Shaping a minibinder for a Corynebacterium DUF4259 protein

A leucine sits on a helix of the DUF4259 domain-containing protein from Corynebacterium, an oily side chain in a site rich in aspartate and glutamate. That site is the target for a helical minibinder of 65 residues. Every structure and effect on binding here is computed, not measured.

The target: MSAWDEEIFSVEANVDFLDELDSLEEDEVEQAVIDAALLTANQNPASVSEDELLNGRAAATIVAIWAGAPFSAGEVADTYPFIRNRPATVSDEAVEAATAVLEGVGEDEAGASLDQFLEALA

The starting binder: RRRGAEIIELMKYVRERTASFPPEDRAELYAGYFEILGEPGVSLEEIKRRFDELVEEVEARRRAA

Predicted starting complex, target first:
Amino acid sequence: MSAWDEEIFSVEANVDFLDELDSLEEDEVEQAVIDAALLTANQNPASVSEDELLNGRAAATIVAIWAGAPFSAGEVADTYPFIRNRPATVSDEAVEAATAVLEGVGEDEAGASLDQFLEALA
Amino acid sequence: RRRGAEIIELMKYVRERTASFPPEDRAELYAGYFEILGEPGVSLEEIKRRFDELVEEVEARRRAA
Repeated sequence: MSAWDEEIFSVEANVDFLDELDSLEEDEVEQAVIDAALLTANQNPASVSEDELLNGRAAATIVAIWAGAPFSAGEVADTYPFIRNRPATVSDEAVEAATAVLEGVGEDEAGASLDQFLEALA
Repeated sequence: RRRGAEIIELMKYVRERTASFPPEDRAELYAGYFEILGEPGVSLEEIKRRFDELVEEVEARRRAA
């Protein structure tokens, strides 16, 4: 059984997303991650595409890591250093959006370690 | 399926177009964005055009209030 972060970062849609994020300047990466979390937090579940939902969940997980969550996906963070590079400010708006996104993950979709990301955002 | 670069461009577009709205209106605009995005075969330019129409509808409603 994989940890939540290992699972969500390994899906094909998120490998593509992380590759695109890695091509951005540091401040652009920060904003793009926050934007993805904000948009996903405000979506209608009936109309979301699976890929965009998965991108939003990855973004919310990154926000949680920036907020201090311990994480298991060390190889991914070595490949995409922005995951470890905590910005100087993580806004309350970003934290609220990330929380809403992760709370929307069904129990049948979540691993046991999802709660540690939610706890860091609290 | 959209490329990551297109998604990042669209997210920036949506953020810039919604920044002046109160939170309730922003939530409506974000929901509309995802509905447009969920339609198969819609081009990047068409998504922007449809989103602009939604923004104009919300602006018109605000002026009428």

On the binder's first helix, Ile8 rests against target Glu20 and Leu24, Met11 covers target Ala32, Asp35, Ala36 and Leu39, and Arg15 forms a salt bridge with target Asp35. From its second helix, Tyr30, Tyr33 and Phe34 gather around target Leu39. Each mutant is made from the best design so far, the incumbent, and all mutations are in the binder.

Which way, if any, do isoleucine 8 to tyrosine and arginine 15 to histidine move binding? Result: downward, in the prediction. The mutant has no reliable placement on the target. A bulkier residue 8 or the loss of Arg15's salt bridge could be responsible.

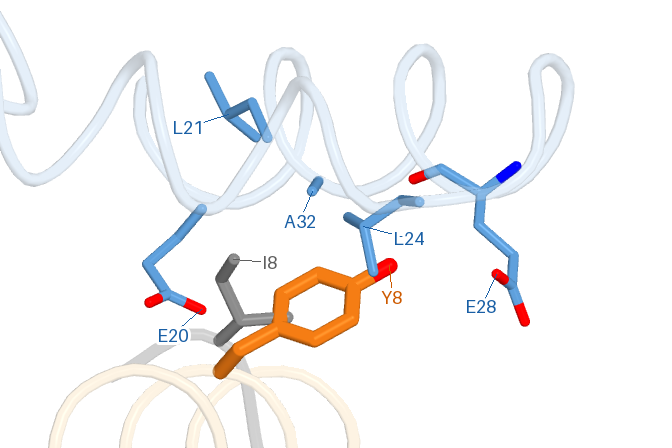
Isoleucine 8 (gray) to tyrosine (orange), overlaid on the incumbent's pose, with target Glu20, Leu21 and Leu24 in blue. Each close-up shows one of several predicted models, with close polar atoms joined by dashes; the description keeps to bonds found in a majority of the models.

Does alanine 5 to histidine make the binder less sticky? Result: no, it is predicted to be about equally sticky. Either side chain only grazes target Glu20, suggesting a position at the rim. Alanine stays.

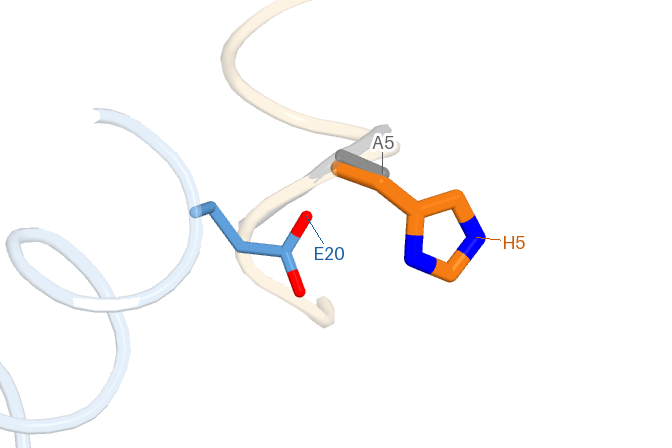
Alanine 5 to histidine, beside target Glu20.

Do isoleucine 8 to tyrosine, arginine 15 to asparagine and tyrosine 30 to phenylalanine enhance affinity? Result: no, predicted affinity is diminished. No dependable pose emerges. Asparagine lacks the charge that paired with target Asp35, though any of the three mutations could contribute.

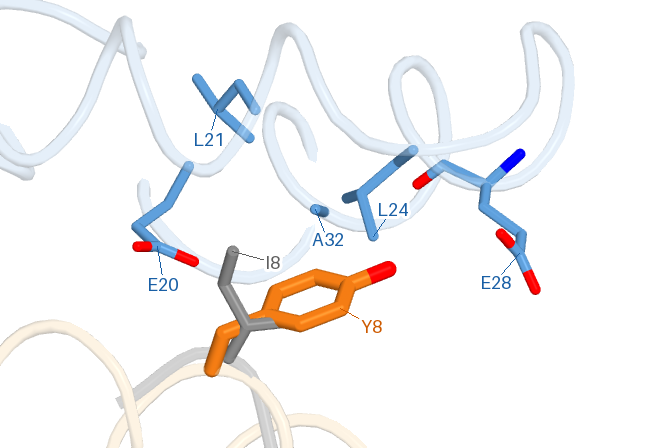
Isoleucine 8 to tyrosine, overlaid on the incumbent's pose near target Glu20, Leu21 and Leu24.

If only improvements earn a place, does isoleucine 8 to tryptophan qualify? Result: it doesn't; predicted binding goes down. This mutation alone leaves the docking uncertain. The space beside target Glu20 and Leu24 probably suits a compact, branched side chain better than a broad ring.

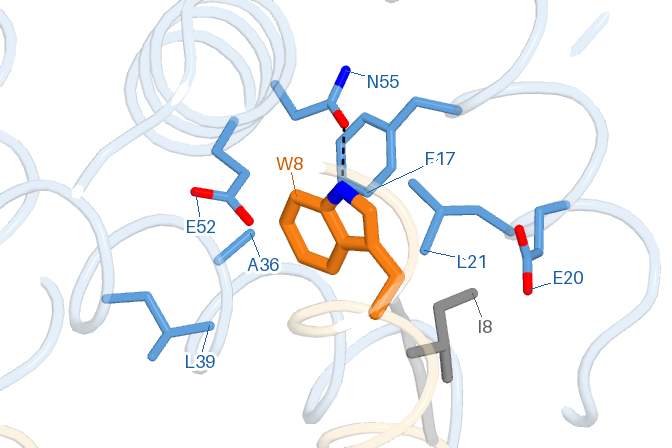
Isoleucine 8 to tryptophan, with target Phe17, Glu20 and Leu21.

Are arginine 1 to lysine, valine 14 to alanine and alanine 31 to valine bad news? Result: yes, modelled binding suffers. The original residues only brush the target, at Asp16, Leu39, and Asn42 and Ser47 respectively, yet the mutant finds no convincing pose. Such light contacts don't explain the loss.

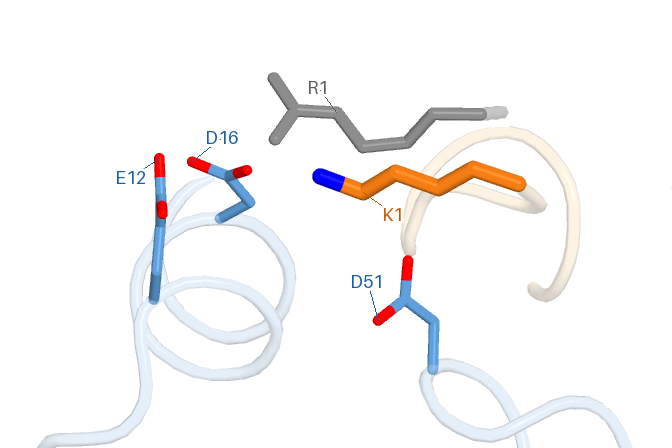
Arginine 1 to lysine, with target Glu12, Asp16 and Asp51.

Where do tyrosine 33 to histidine and glycine 38 to alanine take binding? Result: upward, as computed, and both are kept. His33 lies against target Leu39 as tyrosine did, while Ala38 gives up glycine's faint touch on target Ser47. Elsewhere, binder Met11 reaches target Phe17 and Arg15 presses against target Asp35, while Tyr30 leaves target Asn42. Alanine may steady the second helix, but neither mutation can be credited alone.

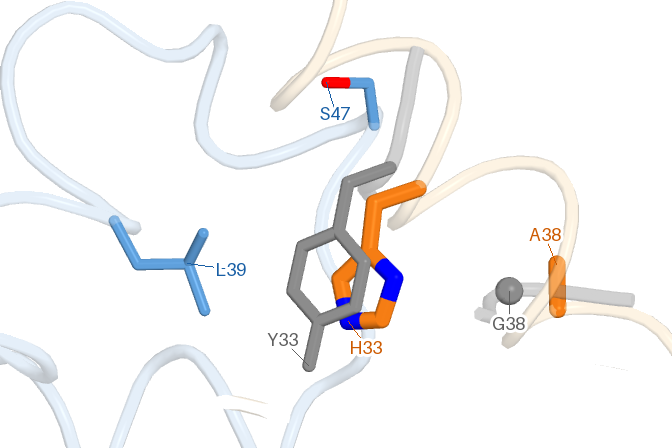
Tyrosine 33 to histidine and glycine 38 to alanine, with target Leu39 and Ser47.

With methionine 11 to phenylalanine, does the binder become less sticky? Result: yes, it is predicted to be less sticky. Methionine touches target Phe17, Asp35, Ala36 and Leu39, whereas phenylalanine meets Leu24, Glu28, Gln31 and Ala32 in a shifted pose. In this incumbent, the rigid ring apparently doesn't settle where the flexible chain does.

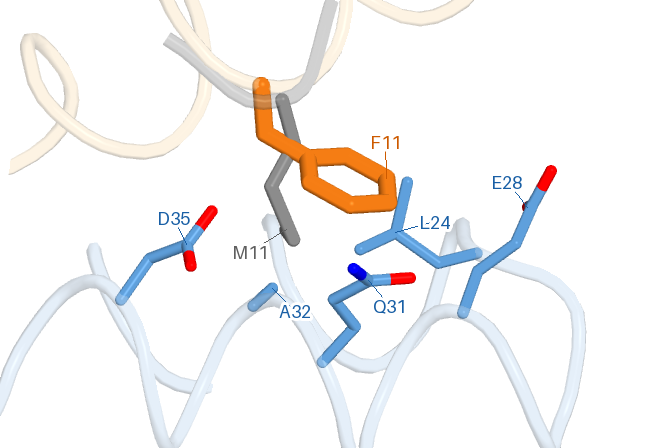
Methionine 11 to phenylalanine, with the old binder overlaid on the new pose near target Leu24, Glu28 and Gln31.

Is affinity enhanced by lysine 12 to aspartate and alanine 27 to serine? Result: no, predicted affinity is greatly diminished. In the incumbent, Lys12 skims target Asp35 and Ala27 makes a backbone hydrogen bond to target Gln43. The mutant cannot be placed reliably; repulsion between the new aspartate and the acidic target is one plausible cause.

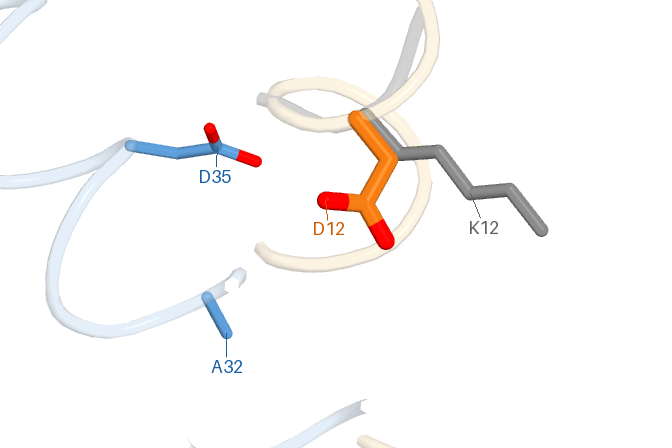
Lysine 12 to aspartate, overlaid on the incumbent's pose near target Ala32 and Asp35.

Does combining isoleucine 8 to tyrosine, alanine 27 to serine and phenylalanine 34 to glutamine qualify as an improvement? Result: it doesn't; computed binding falls. The incumbent's Ile8 nestles among target Phe17, Glu20, Leu21 and Leu24, and its Phe34 among target Leu39, Gln43, Val48 and Glu52. Disturbing both hydrophobic anchors may be why no clear pose remains.

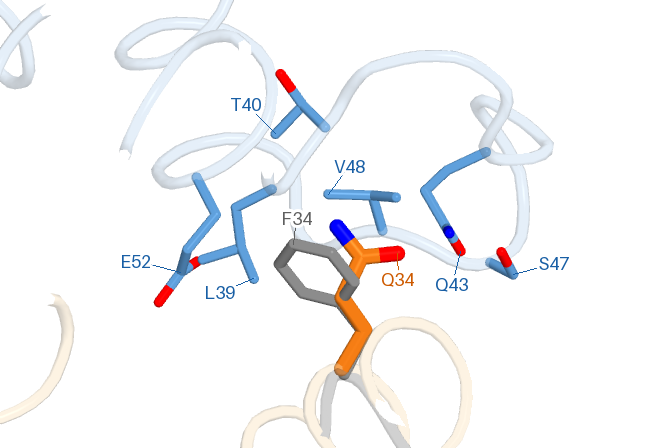
Phenylalanine 34 to glutamine, overlaid on the incumbent's pose near target Leu39, Gln43 and Val48.

Do isoleucine 7 to methionine and tyrosine 30 to glutamate spell trouble? Result: yes, predicted binding suffers. Binder Ile7 lightly touches target Glu52 and Asn55, while Tyr30 covers target Leu38 and Leu39. Glutamate is probably a poor partner for those leucines, but the new pose is too uncertain to tell.

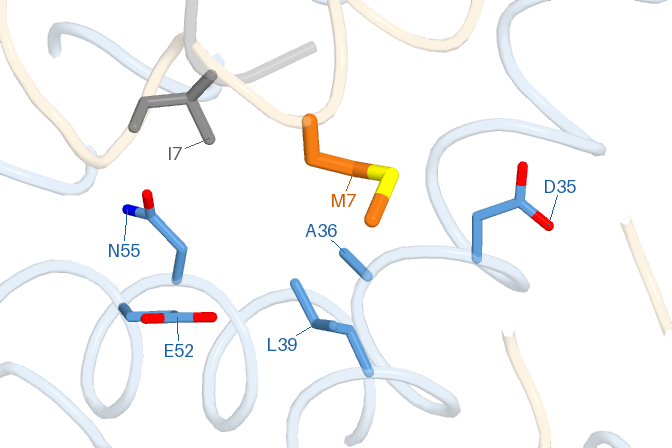
Isoleucine 7 to methionine, with target Leu39, Glu52 and Asn55.

In what direction do glycine 4 to alanine, leucine 37 to serine and isoleucine 47 to threonine move binding? Result: sharply upward in the prediction, making this the new incumbent. Ala4 rests against target Asp16, where glycine made a backbone hydrogen bond. Ser37 hydrogen bonds to target Glu52, which leucine hardly touched, and binder His33 now does too. Thr47 makes no lasting target contact, and binder Ile8 and Met11 let go of target Leu24 and Phe17 respectively. Giving the glutamate polar partners likely helps, though the mutations aren't tested separately.

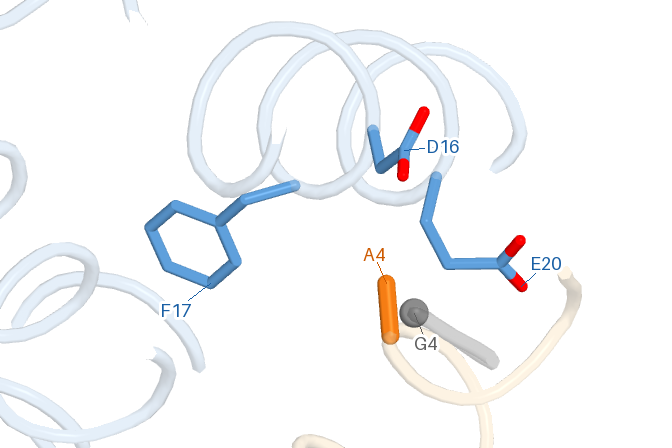
Glycine 4 to alanine, with target Asp16, Phe17 and Glu20.

Is the binder less sticky with valine 14 to phenylalanine and arginine 15 to tyrosine? Result: yes, far less, as modelled. Two large rings replace a small contact with target Leu39 and the salt bridge to target Asp35. Crowding, lost charge or both could explain the lack of a trustworthy pose.

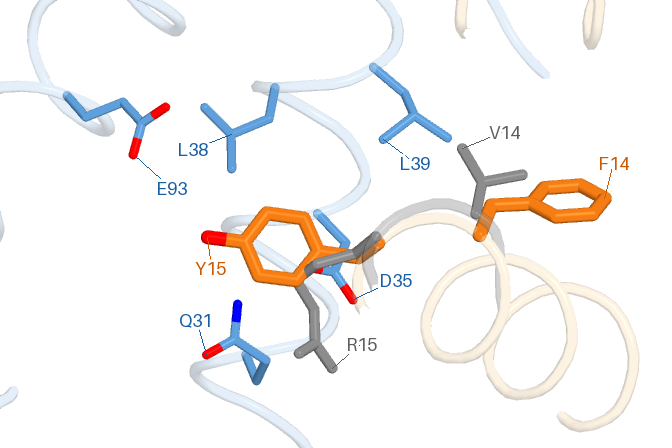
Valine 14 to phenylalanine and arginine 15 to tyrosine, overlaid on the incumbent's pose near target Gln31, Asp35 and Leu39.

Does arginine 15 to lysine enhance affinity over the incumbent? Result: no, predicted affinity drops steeply. The charge survives, but the docking becomes unreliable. Arginine's longer reach and flat guanidinium group, which can donate several hydrogen bonds, probably matter at target Gln31 and Asp35.

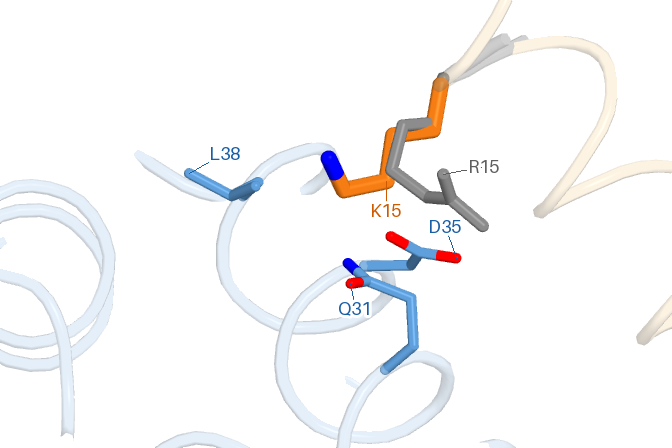
Arginine 15 to lysine, overlaid on the incumbent's pose near target Gln31, Asp35 and Leu38.

On a budget for improvements only, do arginine 3 to phenylalanine and isoleucine 8 to arginine qualify? Result: they don't; predicted binding goes far down. No firm pose appears. Binder Arg3 has no regular target partner, so suspicion falls on putting a long, charged residue 8 against target Phe17 and Leu21.

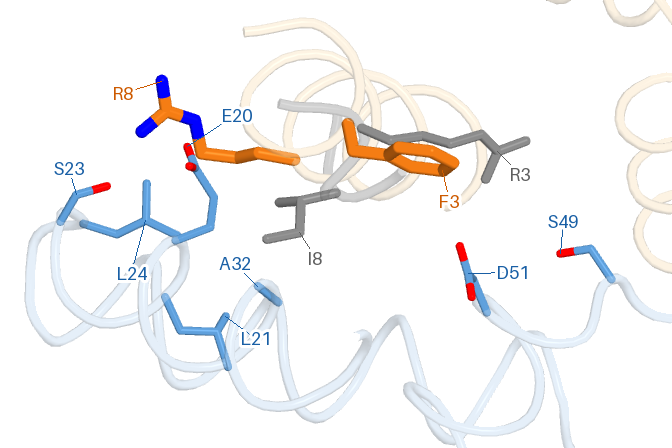
Arginine 3 to phenylalanine and isoleucine 8 to arginine, overlaid on the incumbent's pose near target Glu20, Leu21 and Asp51.

Is arginine 26 to asparagine bad news? Result: yes, computed binding suffers badly. Arginine forms a salt bridge with target Glu93, while asparagine finds no steady partner. Binder Ser37 also loses its hydrogen bond to target Glu52, although Tyr30 regains target Asn42. The cost may lie in this wider rearrangement as much as in the bridge.

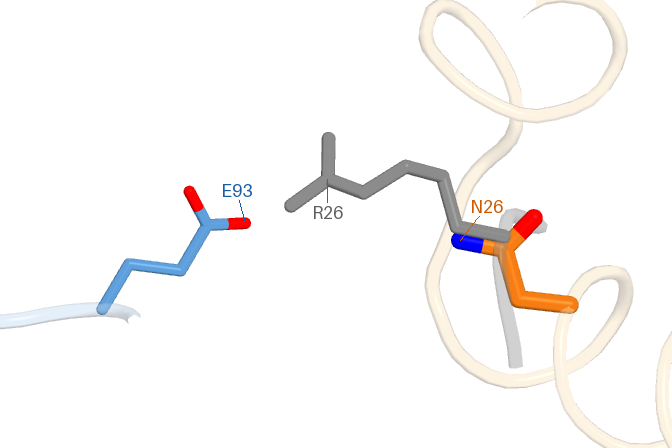
Arginine 26 to asparagine, with target Glu93.

Which way does binding go with arginine 3 to glycine, alanine 4 to aspartate and isoleucine 7 to tyrosine? Result: far downward, by prediction. Residue 3 stays clear of the target, but Asp4 sits near target Asp16, where repulsion is likely. Tyr7 keeps isoleucine's contact with target Glu52 and adds Phe17 and Asn55, yet the hydrogen bonds from binder His33 and Ser37 vanish, and Val14 leaves target Leu39.

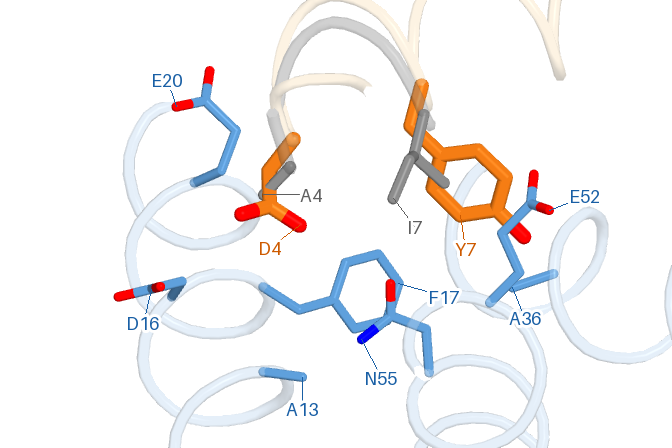
Alanine 4 to aspartate and isoleucine 7 to tyrosine, with target Asp16, Phe17 and Glu52.

Does methionine 11 to phenylalanine make the present incumbent less sticky? Result: no, it is predicted to be stickier, and the mutation is kept. The ring retains methionine's contacts with target Asp35, Ala36 and Leu39 and adds Glu52. Binder Ile7 gains target Asp51, while Arg26 loses its bridge to target Glu93. The same mutation shifted the pose earlier, so Ala4, Ser37 and Thr47, as a group, seem to hold the binder where the ring can fit.

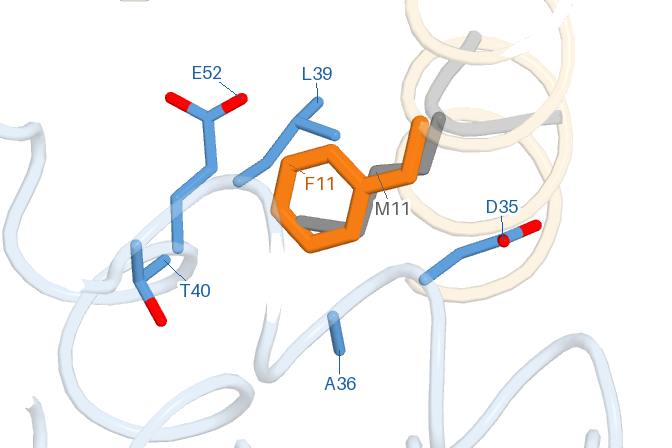
Methionine 11 to phenylalanine, with target Asp35, Ala36, Leu39 and Glu52.

Do phenylalanine 11 to arginine and tyrosine 30 to threonine make the cut? Result: they don't; modelled binding falls sharply. Arg11 stays in place, forming a salt bridge with target Glu52 and a hydrogen bond to Asn55, and Thr30 touches target Leu39 and Gln43. However, binder Arg1 and Ile7 lose their packing against target Asp51, and Ile7 also leaves Glu52. Burying a charge and removing two rings may cost more than the new bonds repay.

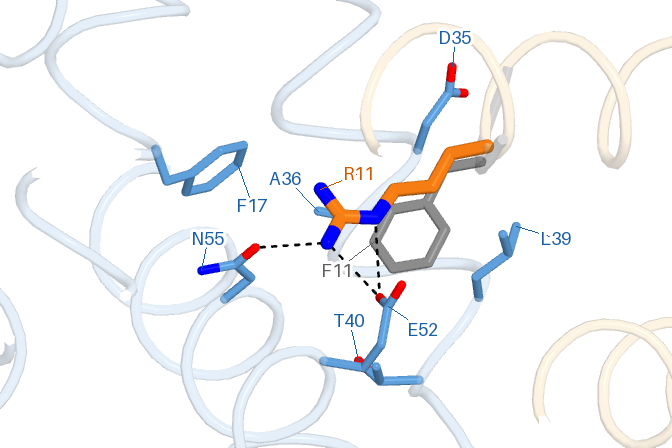
Phenylalanine 11 to arginine, with target Leu39, Glu52 and Asn55.

The best design carries glycine 4 to alanine, methionine 11 to phenylalanine, tyrosine 33 to histidine, leucine 37 to serine, glycine 38 to alanine and isoleucine 47 to threonine. It is predicted to bind far better than the start, with a confidently modelled interface.

Its sequence: RRRAAEIIELFKYVRERTASFPPEDRAELYAGHFEISAEPGVSLEETKRRFDELVEEVEARRRAA

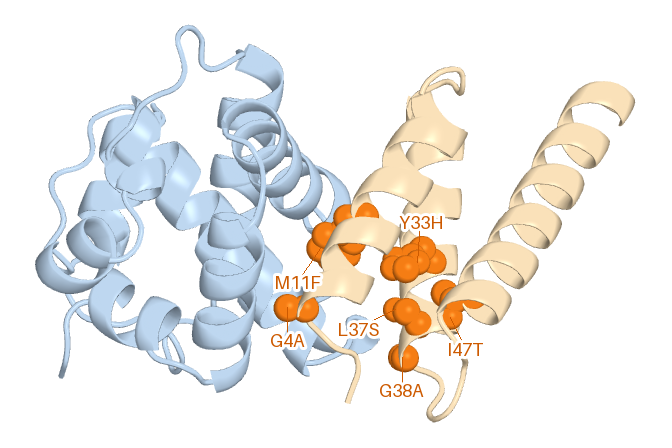
The final complex, with the target pale blue, the binder pale orange and side chains that differ from the start as orange spheres.

Against this target, the predictions favor a hydrophobic center: compact Ile8 against target Phe17 and Leu21, and Phe11, Val14, Tyr30 and Phe34 around target Leu39. The ring at binder position 11 depends on context, helping only once the mutations at 4, 37 and 47 are present.

Around that center, they favor specific partners for the target's acids. Binder Arg15 pairs with Asp35, where lysine is no substitute, and binder Arg1 with Asp16 and Asp51. The binder's small Ala4 sits against Asp16, and its polar His33 and Ser37 hydrogen bond to Glu52. Binder Arg26 is also worth keeping, although its salt bridge is absent from the final model. The predictions argue against a bulky residue at 8 and, less certainly because those mutations came in combinations, against arginine at 8 or 11 and acidic side chains at 4, 12 or 30.